Designing a minibinder for a Blautia cupin

The target is a cupin from Blautia, possibly a single domain of the protein: MEKISLAKRSGFEVIHNSVGWRIAVHAYEEKTNGITAFTEWGVHEDSQEAFVLLKGKAWLALSEQGTDPGDYQLYALEKDGLYVVQEKEYHSIILAPGSQVLIMENLDMSNTRKKPVDPKVIQEIRDKLKR

The starting design is an 89-residue minibinder: DDDDDEEDSDESDEDERRVAQQVLKIVKEAEKNGDYSKAMKELKKILKKNPDLVFEIVQFLQKNGVSNFMIALVYLAAILIKLREEEDQ

The predicted pose of the binder on its target:
């Protein structure tokens, strides 16, 4: 068994690969996954992605499936929760300082796309997270 | 903790199969209802009590046609148990 350590990570890092899937960590880095980095939705056309809060605070923003993003929901991750984004769901992960989120996703991410977030949504979410 | 059992291997195999069937039920339910948080909570409870059975459980799930994603969730539960134990240290 491989030992996996969470100490002093920053940014995105793959920590385990297997056949067809991988495990990675988003560790807080403002430019990558902080609130000011929240400018684009990600979407996986043909795969799911799982999120687990490891440390600190994080939020998963989801928007409606479709040609373009629509209405959104914001979920504060709970320590014992497992959150699964479905195929074609627009999403973005936002971390507070000192936080870490583990993800599990398909190894082949070639069908991943990005779409800009409406500036109104950016501002609304920023306002919600200041509380 | 009854040491007078001369059929330990047969009882151990039945226990392993019972645990694997419990995991299969949890995973199938999660696939149907989408409540992965509940599934993860239940998986962690089972795997904490049966830390050496992860490989056998995965083989059982594979034989029962469980998707690679759901099998990966079982591995994820095992990883999270280890990570949480280290955090408490």
């Amino acid at each position: 068994m491989e030992k996996i350590s969470l100490a002093k990570r920053s940014g995105f890092e793959v920590i385990h690969n297997s056949v067809g899937w991988r495990i990675a960590v988003h560790a807080y880095e403002e430019k990558t996954n902080g609130i000011t980095a929240f400018t684009e939705w990600g979407v996986h056309e043909d795969s799911q992605e799982a999120f687990v809060l490891l440390k600190g605070k994080a939020w998963l923003a989801l928007s409606e499936q479709g040609t373009d993003p629509g209405d959104y929901q914001l979920y504060a991750l709970e320590k014992d929760g497992l959150y699964v984004v479905q195929e074609k769901e627009y999403h973005s992960i936002i971390l507070a300082p000192g936080s870490q989120v583990l993800i599990m996703e398909n190894l082949d991410m070639s069908n991943t796309r990005k779409k800009p977030v409406d500036p109104k949504v950016i501002q609304e979410i920023r306002d919600k997270l200041k509380r | 903790d009854d040491d007078d059992d001369e059929e330990d291997s047969d009882e151990s195999d039945e226990d392993e199969r019972r645990v694997a069937q419990q995991v299969l039920k949890i995973v199938k339910e999660a696939e149907k209802n989408g409540d992965y948080s509940k599934a993860m909570k239940e998986l962690k409870k089972i795997l904490k009590k049966n830390p050496d059975l992860v490989f056998e459980i995965v083989q059982f799930l594979q034989k029962n046609g469980v998707s690679n994603f759901m099998i990966a969730l079982v591995y994820l539960a095992a990883i999270l148990i280890k990570l949480r134990e280290e955090e408490d240290q």

Every structure and binding outcome here comes from prediction, and none has been measured.

1. Problem: How does the starting binder respond to Leu73→Phe and Leu83→Asp, both in its fourth helix? Solution: Predicted binding is reduced. One edit enlarges a hydrophobic side chain and the other replaces one with a charge. Neither the start nor this design settles into a reliable position on the target, so contacts cannot explain the difference. The start remains the running best.

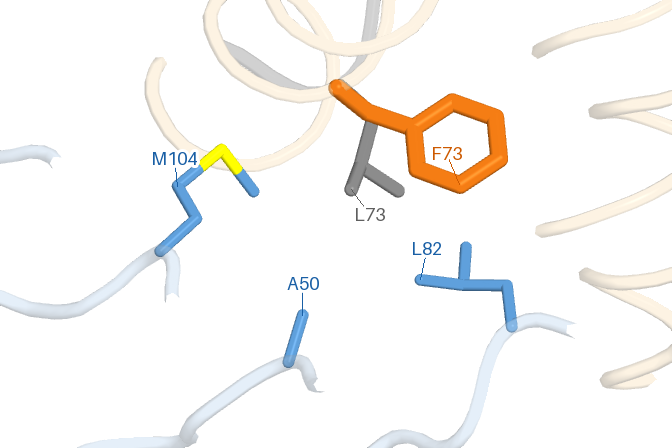
Leu73→Phe near the target's Ala50, Leu82 and Met104, with the old side chain in gray, the new one in orange and target residues in blue. Dashes in these pictures mark polar contacts in a single prediction; the discussion ignores those that don't recur across predictions.

2. Problem: What does Leu83→Pro do by itself? Solution: The design is predicted to bind worse, and the edit is dropped. Its placement is again uncertain. Proline lacks the backbone NH that a helical hydrogen bond needs, so it may disturb the fourth helix.

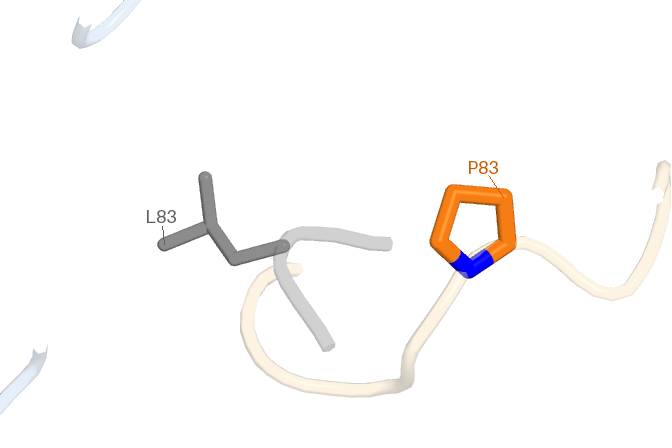
Leu83→Pro, with the old binder laid onto the new pose and no target residue close enough to draw.

3. Problem: What follows from Met40→Tyr in the second helix, with Leu76→Asn and Glu87→Asp in the fourth? Solution: Together they are predicted to diminish binding, so the start stays. There is still no dependable pose to inspect. Asparagine and aspartate favor helices less than the residues they replace, but no single edit can be blamed.

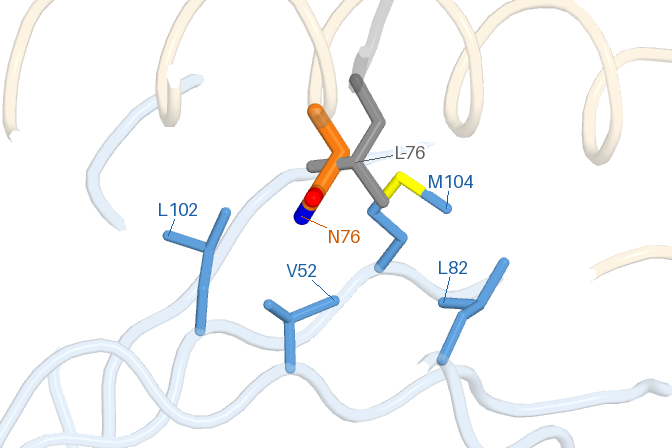
Leu76→Asn near the target's Val52, Leu82, Leu102 and Met104.

4. Problem: How does the binder fare with Ser37→Thr in the second helix and Asn68→Lys in the fourth? Solution: Predicted binding is improved, and this design becomes the running best. A defined pose appears, in which Thr37 hydrogen bonds to the backbone of the target's Leu82 and Lys68 grazes the target's Trp21. Threonine keeps serine's hydroxyl and adds a methyl, while lysine suits a helix better than asparagine. Either or both could be responsible.

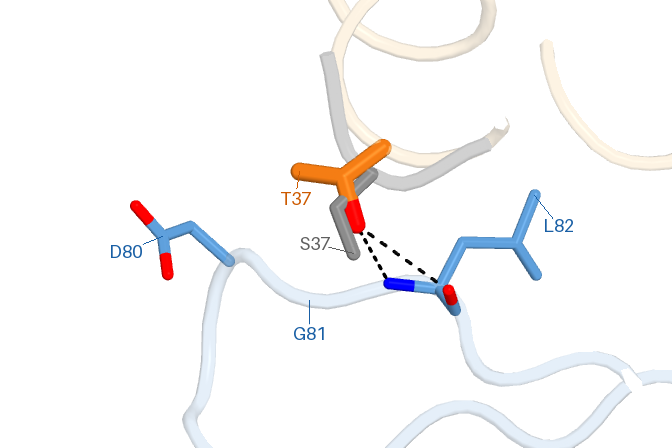
Ser37→Thr beside the target's Asp80, Gly81 and Leu82.

5. Problem: What comes of adding Pro51→Gln in a loop, with Ala72→Ser and Ile79→Val in the fourth helix? Solution: This design is predicted to bind worse and is set aside. In the running best, Ala72 rests against the target's Trp21 and Met104, Ile79 meets its Met1, Ile4 and Ile23, and Pro51 has no lasting contact. With the edits, the pose becomes uncertain. The cause could lie at the interface or in a loop loosened by losing proline.

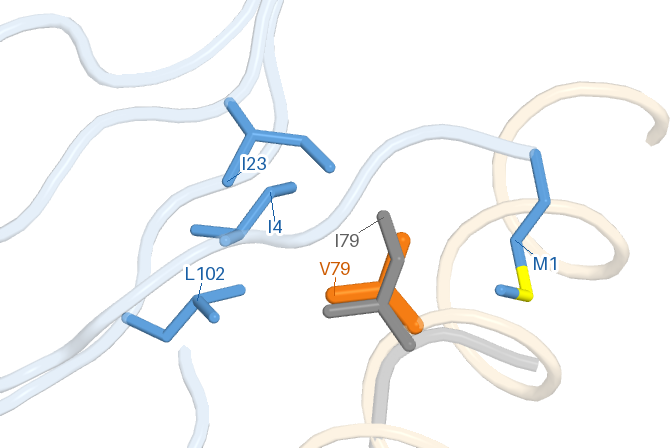
Ile79→Val among the target's Met1, Ile4, Ile23 and Leu102.

6. Problem: What is the effect of Tyr75→Leu and Leu76→Met, neighbors in the fourth helix? Solution: Predicted binding is sharply reduced, and neither edit is kept. Tyr75 lay against the target's Trp21, and Leu76 against its Leu102 and Met104. Both replacements are hydrophobic, yet the binder loses its defined placement. Shape may matter as well as hydrophobicity, though the two effects cannot be separated.

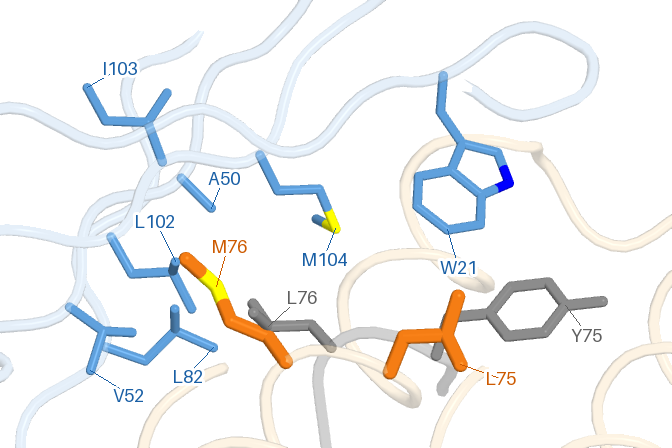
Leu76→Met and Tyr75→Leu, with target residues including Trp21, Leu102 and Met104.

7. Problem: And if Tyr75→Leu is paired with Tyr36→Val, in the second helix? Solution: The pair is predicted to diminish binding greatly, and the running best stands. Tyr36 covered the target's Leu82 and Val84, while Tyr75 met its Trp21. Aromatic rings are removed from two separate patches at once, and no reliable pose survives.

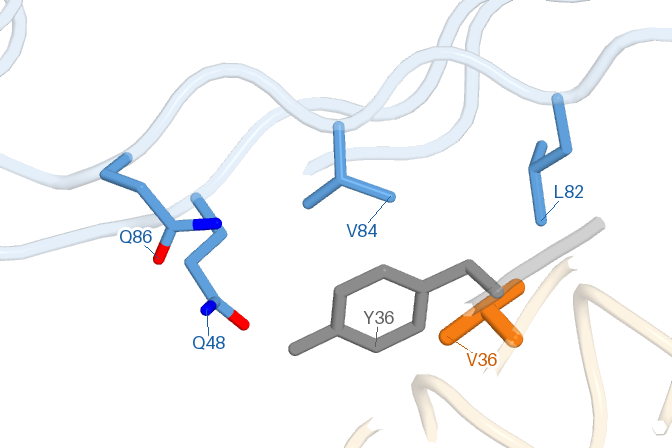
Tyr36→Val near the target's Gln48, Leu82, Val84 and Gln86.

8. Problem: What happens with Lys82→Ser in the binder's fourth helix? Solution: Predicted binding is essentially unchanged, so the lysine stays. It had no steady partner, and serine only brushes the target's Met1. This side chain seems to contribute little in the current pose.

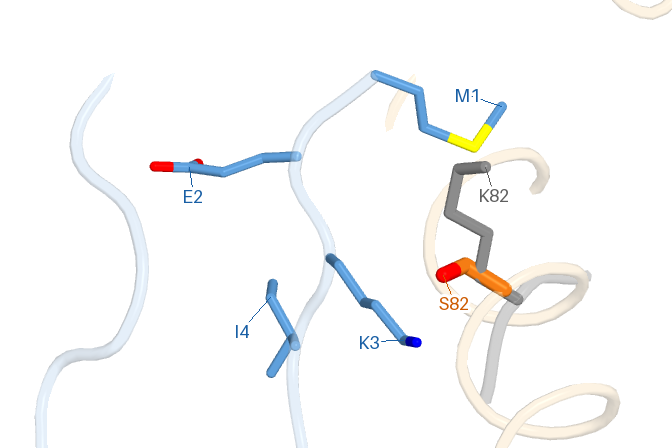
Lys82→Ser beside the target's Met1, Glu2, Lys3 and Ile4.

9. Problem: How do Lys68→Met and Leu83→Arg, toward opposite ends of the fourth helix, affect the design? Solution: It is predicted to bind worse, and both edits are discarded. Lys68 only skimmed the target's Trp21, whereas Leu83 nestled against its Leu6 and Leu54. The new pose is unreliable. Putting a charge among those leucines is a plausible cause, although the methionine may contribute.

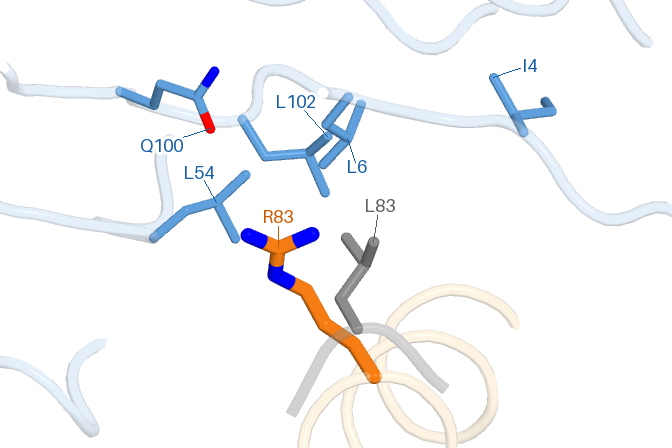
Leu83→Arg near the target's Ile4, Leu6, Leu54 and Leu102.

10. Problem: What does Tyr75→Ala do alone? Solution: Predicted binding is reduced, and the tyrosine is retained. Its ring leaned on the target's Trp21, and with only a methyl in its place the binder has no settled position. In this version of the binder, the ring appears to help hold the pose.

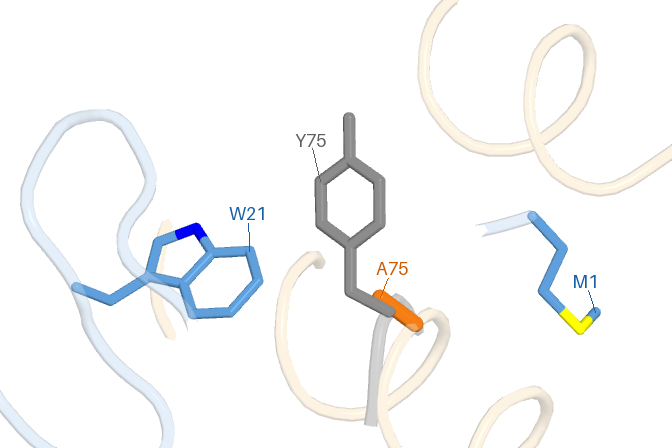
Tyr75→Ala near the target's Met1 and Trp21.

11. Problem: What about Tyr36→Val alone? Solution: The design is predicted to bind far worse and is not carried forward. The contact with the target's Leu82 and Val84 disappears along with the defined pose. Valine probably cannot span the surface the ring covered, and it is a poorer helix former. This edit could by itself account for the loss in design 7.

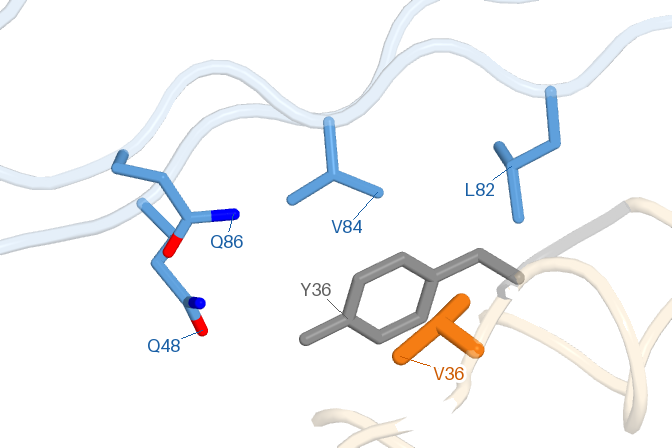
Tyr36→Val with the target's Gln48, Leu82, Val84 and Gln86 around it.

12. Problem: What results from Ala72→Ser and Ile79→Val alongside Val58→Gln, in the third helix? Solution: The combination is predicted to boost binding and becomes the running best. Ser72 keeps alanine's contacts with the target's Trp21 and Met104 and adds a hydrogen bond to Trp21. Val79 still meets the target's Met1, Ile4 and Ile23, and the binder's Tyr75 now reaches His16 and Ile23. The binder's Arg84 comes near the target's Lys79, a like charge.

Position 58 has no steady contact before or after. Yet design 5 differs only in having Gln51 and Val58, which suggests that residues without direct contacts influence the outcome.

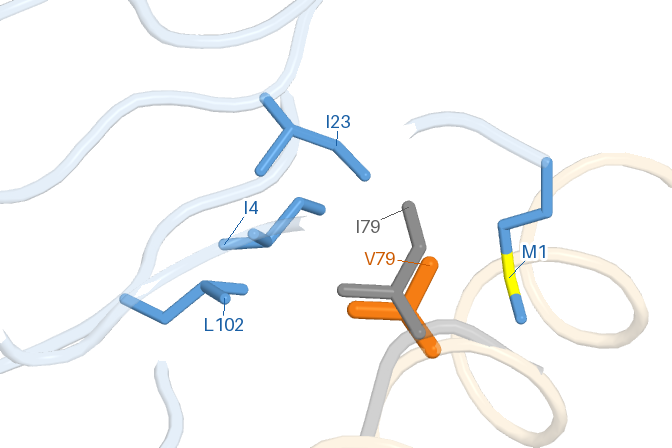
Ile79→Val facing the target's Met1, Ile4, Ile23 and Leu102.

13. Problem: How does the running best take Pro51→Gln in the loop and Glu86→Ala near the end of the fourth helix? Solution: Predicted binding is reduced, so neither edit stays. Glu86 lightly touched the target's Lys3 and Ile4, while alanine grazes only Lys3. The binder's Tyr75 also loses the target's Met1. Position 51 still has no steady partner, but both designs with Gln51 fall behind, hinting that proline supports the binder's shape.

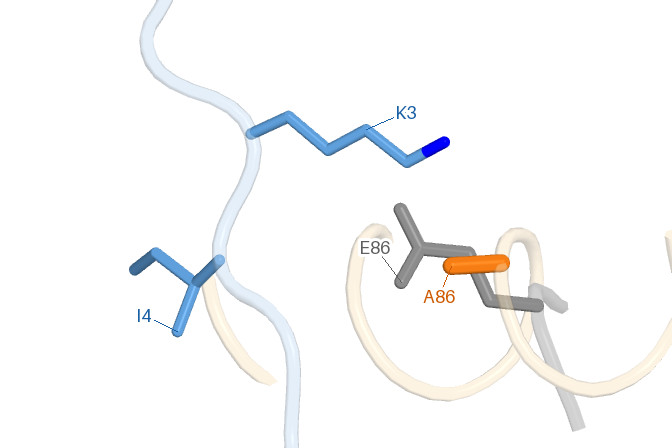
Glu86→Ala beside the target's Lys3 and Ile4.

14. Problem: What changes with Tyr36→His? Solution: The binder is predicted to bind worse, and Tyr36 remains. Histidine still lies against the target's Leu82 and Val84, but lacks the hydrogen bond that tyrosine now makes to the target's Gln86. Elsewhere, the binder's Tyr75 loses Met1 and its Arg84 moves away from Lys79. Taken with the valine result, this suggests that a ring preserves the packing and tyrosine's longer reach adds a polar anchor.

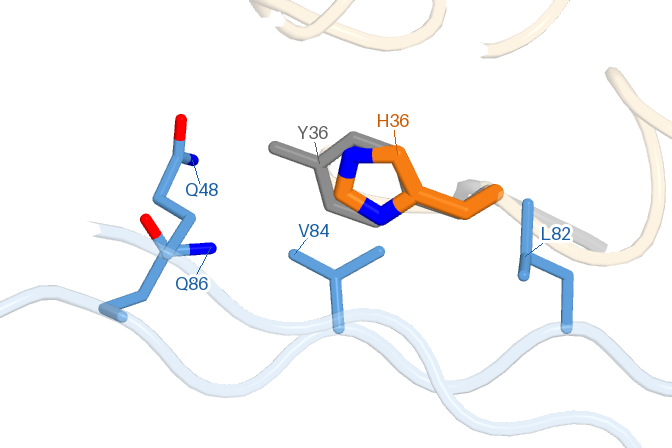
Tyr36→His near the target's Leu82, Val84 and Gln86.

15. Problem: What does Tyr75→Ala do in the present running best? Solution: Predicted binding is improved, and the edit is carried forward. Tyrosine contacted the target's Met1, His16, Trp21 and Ile23, whereas alanine just skims His16, Ser18 and Ile23. Other binder residues gain: Gln58 hydrogen bonds to the target's Ser18, Ser72 bonds to the backbone of that serine, and Phe69 meets Trp21 while leaving Glu49.

The same edit was unfavorable in design 10, before Gln58, Ser72 and Val79 were present. Removing the ring may let the binder settle closer, which seems to pay only when polar partners for Ser18 are available.

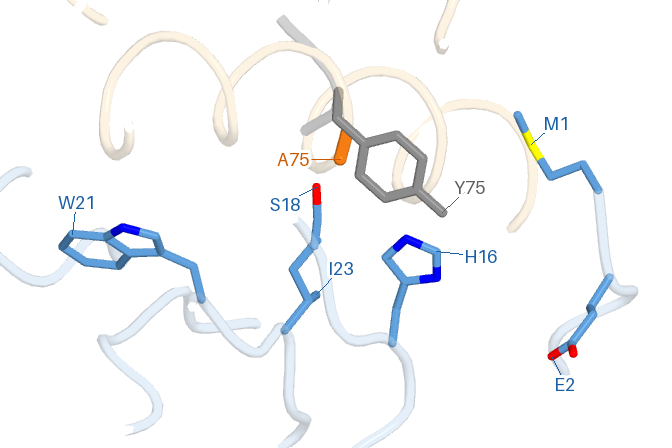
Tyr75→Ala with target residues including His16, Ser18, Trp21 and Ile23.

16. Problem: What do Leu83→Phe, Arg84→Phe and Glu86→Ile do to the end of the fourth helix? Solution: They are predicted to diminish binding severely, and all are dropped. Leu83 fitted among the target's Ile4, Leu6, Leu54 and Leu102. Arg84 hydrogen bonded to the backbone of its Leu53, and Glu86 brushed the stretch from Lys3 to Leu6. The pose is now uncertain. Crowding at 83 and the loss of arginine's hydrogen bond are both possible causes.

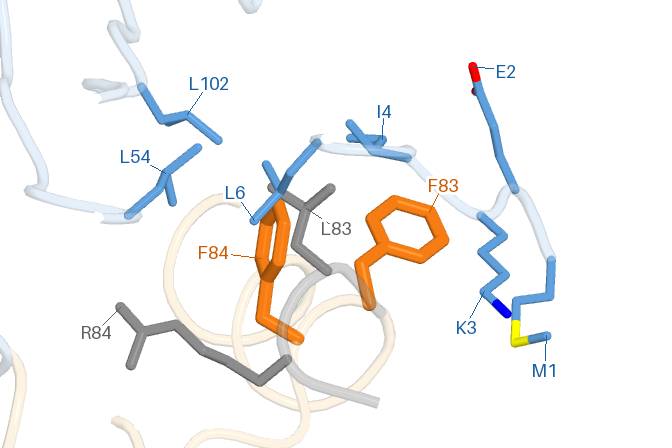
Leu83→Phe and Arg84→Phe, with target residues including Ile4, Leu6, Leu54 and Leu102.

17. Problem: How does Leu83→Ile fare alone? Solution: This design is predicted to bind better and becomes the running best. Isoleucine keeps the target's Leu54 and Leu102 but gives up Ile4 and Leu6. The binder's Arg84 gains a hydrogen bond to the backbone of Leu54, while its Leu80 loses Leu102. With less packing, the contacts do not fully explain the gain. Branching nearer the backbone may seat the helix differently while keeping the site hydrophobic.

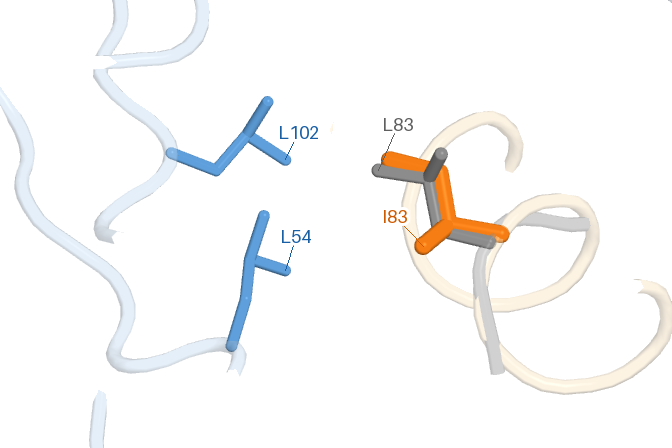
Leu83→Ile by the target's Leu54 and Leu102, with the old binder laid onto the new pose.

18. Problem: What is the result of Met40→Leu in the second helix together with Glu86→Ala? Solution: Predicted binding is improved, and both edits join the running best. Leu40 meets the target's Leu82 as methionine did. Glu86 had no steady contact by this stage, while Ala86 rests against the target's Lys3. The binder's Lys82 now touches Glu2 and forms a backbone-to-backbone hydrogen bond with Ile4. Its Arg84 gains packing against Leu54 but loses a bond to the backbone of Lys79.

Alanine may make room for the target's N-terminal segment. It was also part of the unfavorable design 13, however, so it cannot take the credit alone.

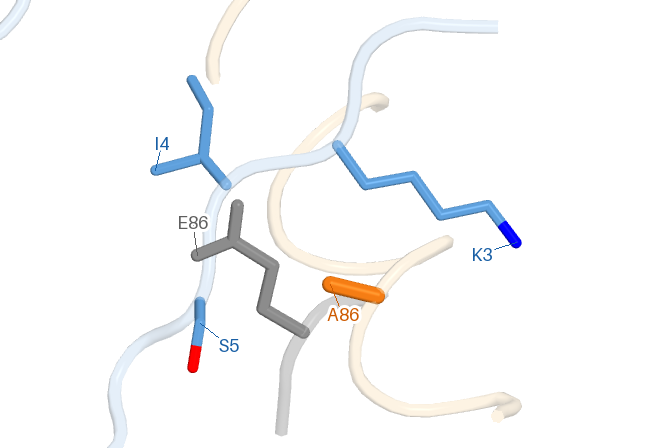
Glu86→Ala next to the target's Lys3, Ile4 and Ser5.

19. Problem: What does Lys41→Arg do in the second helix? Solution: Predicted binding stays about the same, and the edit is not kept. The positive charge is conserved, and neither side chain has a lasting partner on the target.

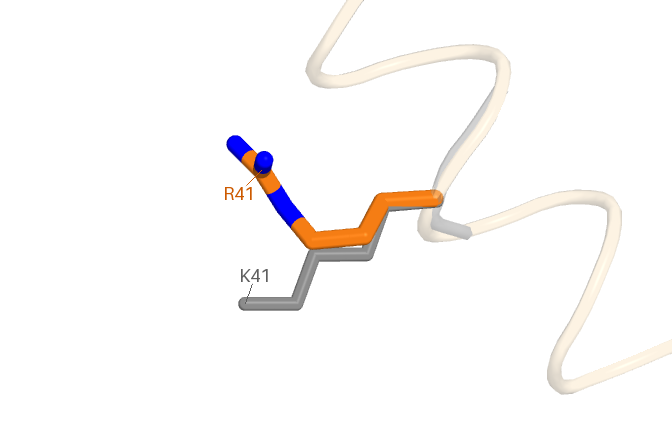
Lys41→Arg, with no target residue near enough to be drawn.

The overall best is design 18, which has a confidently modelled interface and is predicted to bind far better than the start: DDDDDEEDSDESDEDERRVAQQVLKIVKEAEKNGDYTKALKELKKILKKNPDLVFEIQQFLQKNGVSKFMISLVALAAVLIKIREAEDQ

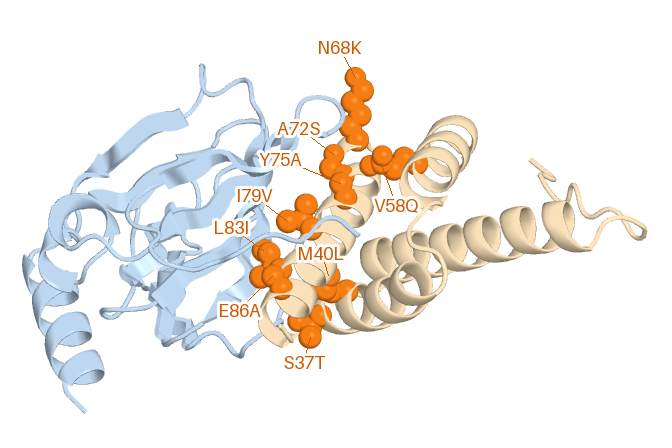
The whole final complex, with the target in pale blue, the binder in pale orange and side chains that differ from the start as orange spheres.

The predictions favor a binder that lays a largely hydrophobic helix face across the target's strands. Phe69, Leu73, Leu76, Val79, Leu80 and Ile83 together cover the target's Trp21, Ile23, Ala50, Val52, Leu54, Leu102 and Met104. Position 83 does best with isoleucine, while designs with a charge, proline or phenylalanine there all fall behind.

The second helix supplies another anchor around the target's Leu82. Here the predictions favor tyrosine at 36 over valine or histidine. The best design also has a hydroxyl at 37 to bond with the target's backbone and a leucine at 40.

Polar contacts border this core. The binder's Gln58 and Ser72 hydrogen bond to the target's Ser18, and with them in place a small residue is preferred at 75. Its Lys44 and Arg84 form salt bridges with the target's Asp80, although Arg84 also lies near the positive Lys79. The binder's Lys82 and Ala86 meet the target's N-terminal segment.

The predictions argue against shrinking Tyr36, trimming Tyr75 before its neighbors can compensate, or making the helix end bulky and hydrophobic. Less certainly, they also argue against replacing Pro51 or Leu76, which were changed only alongside other residues.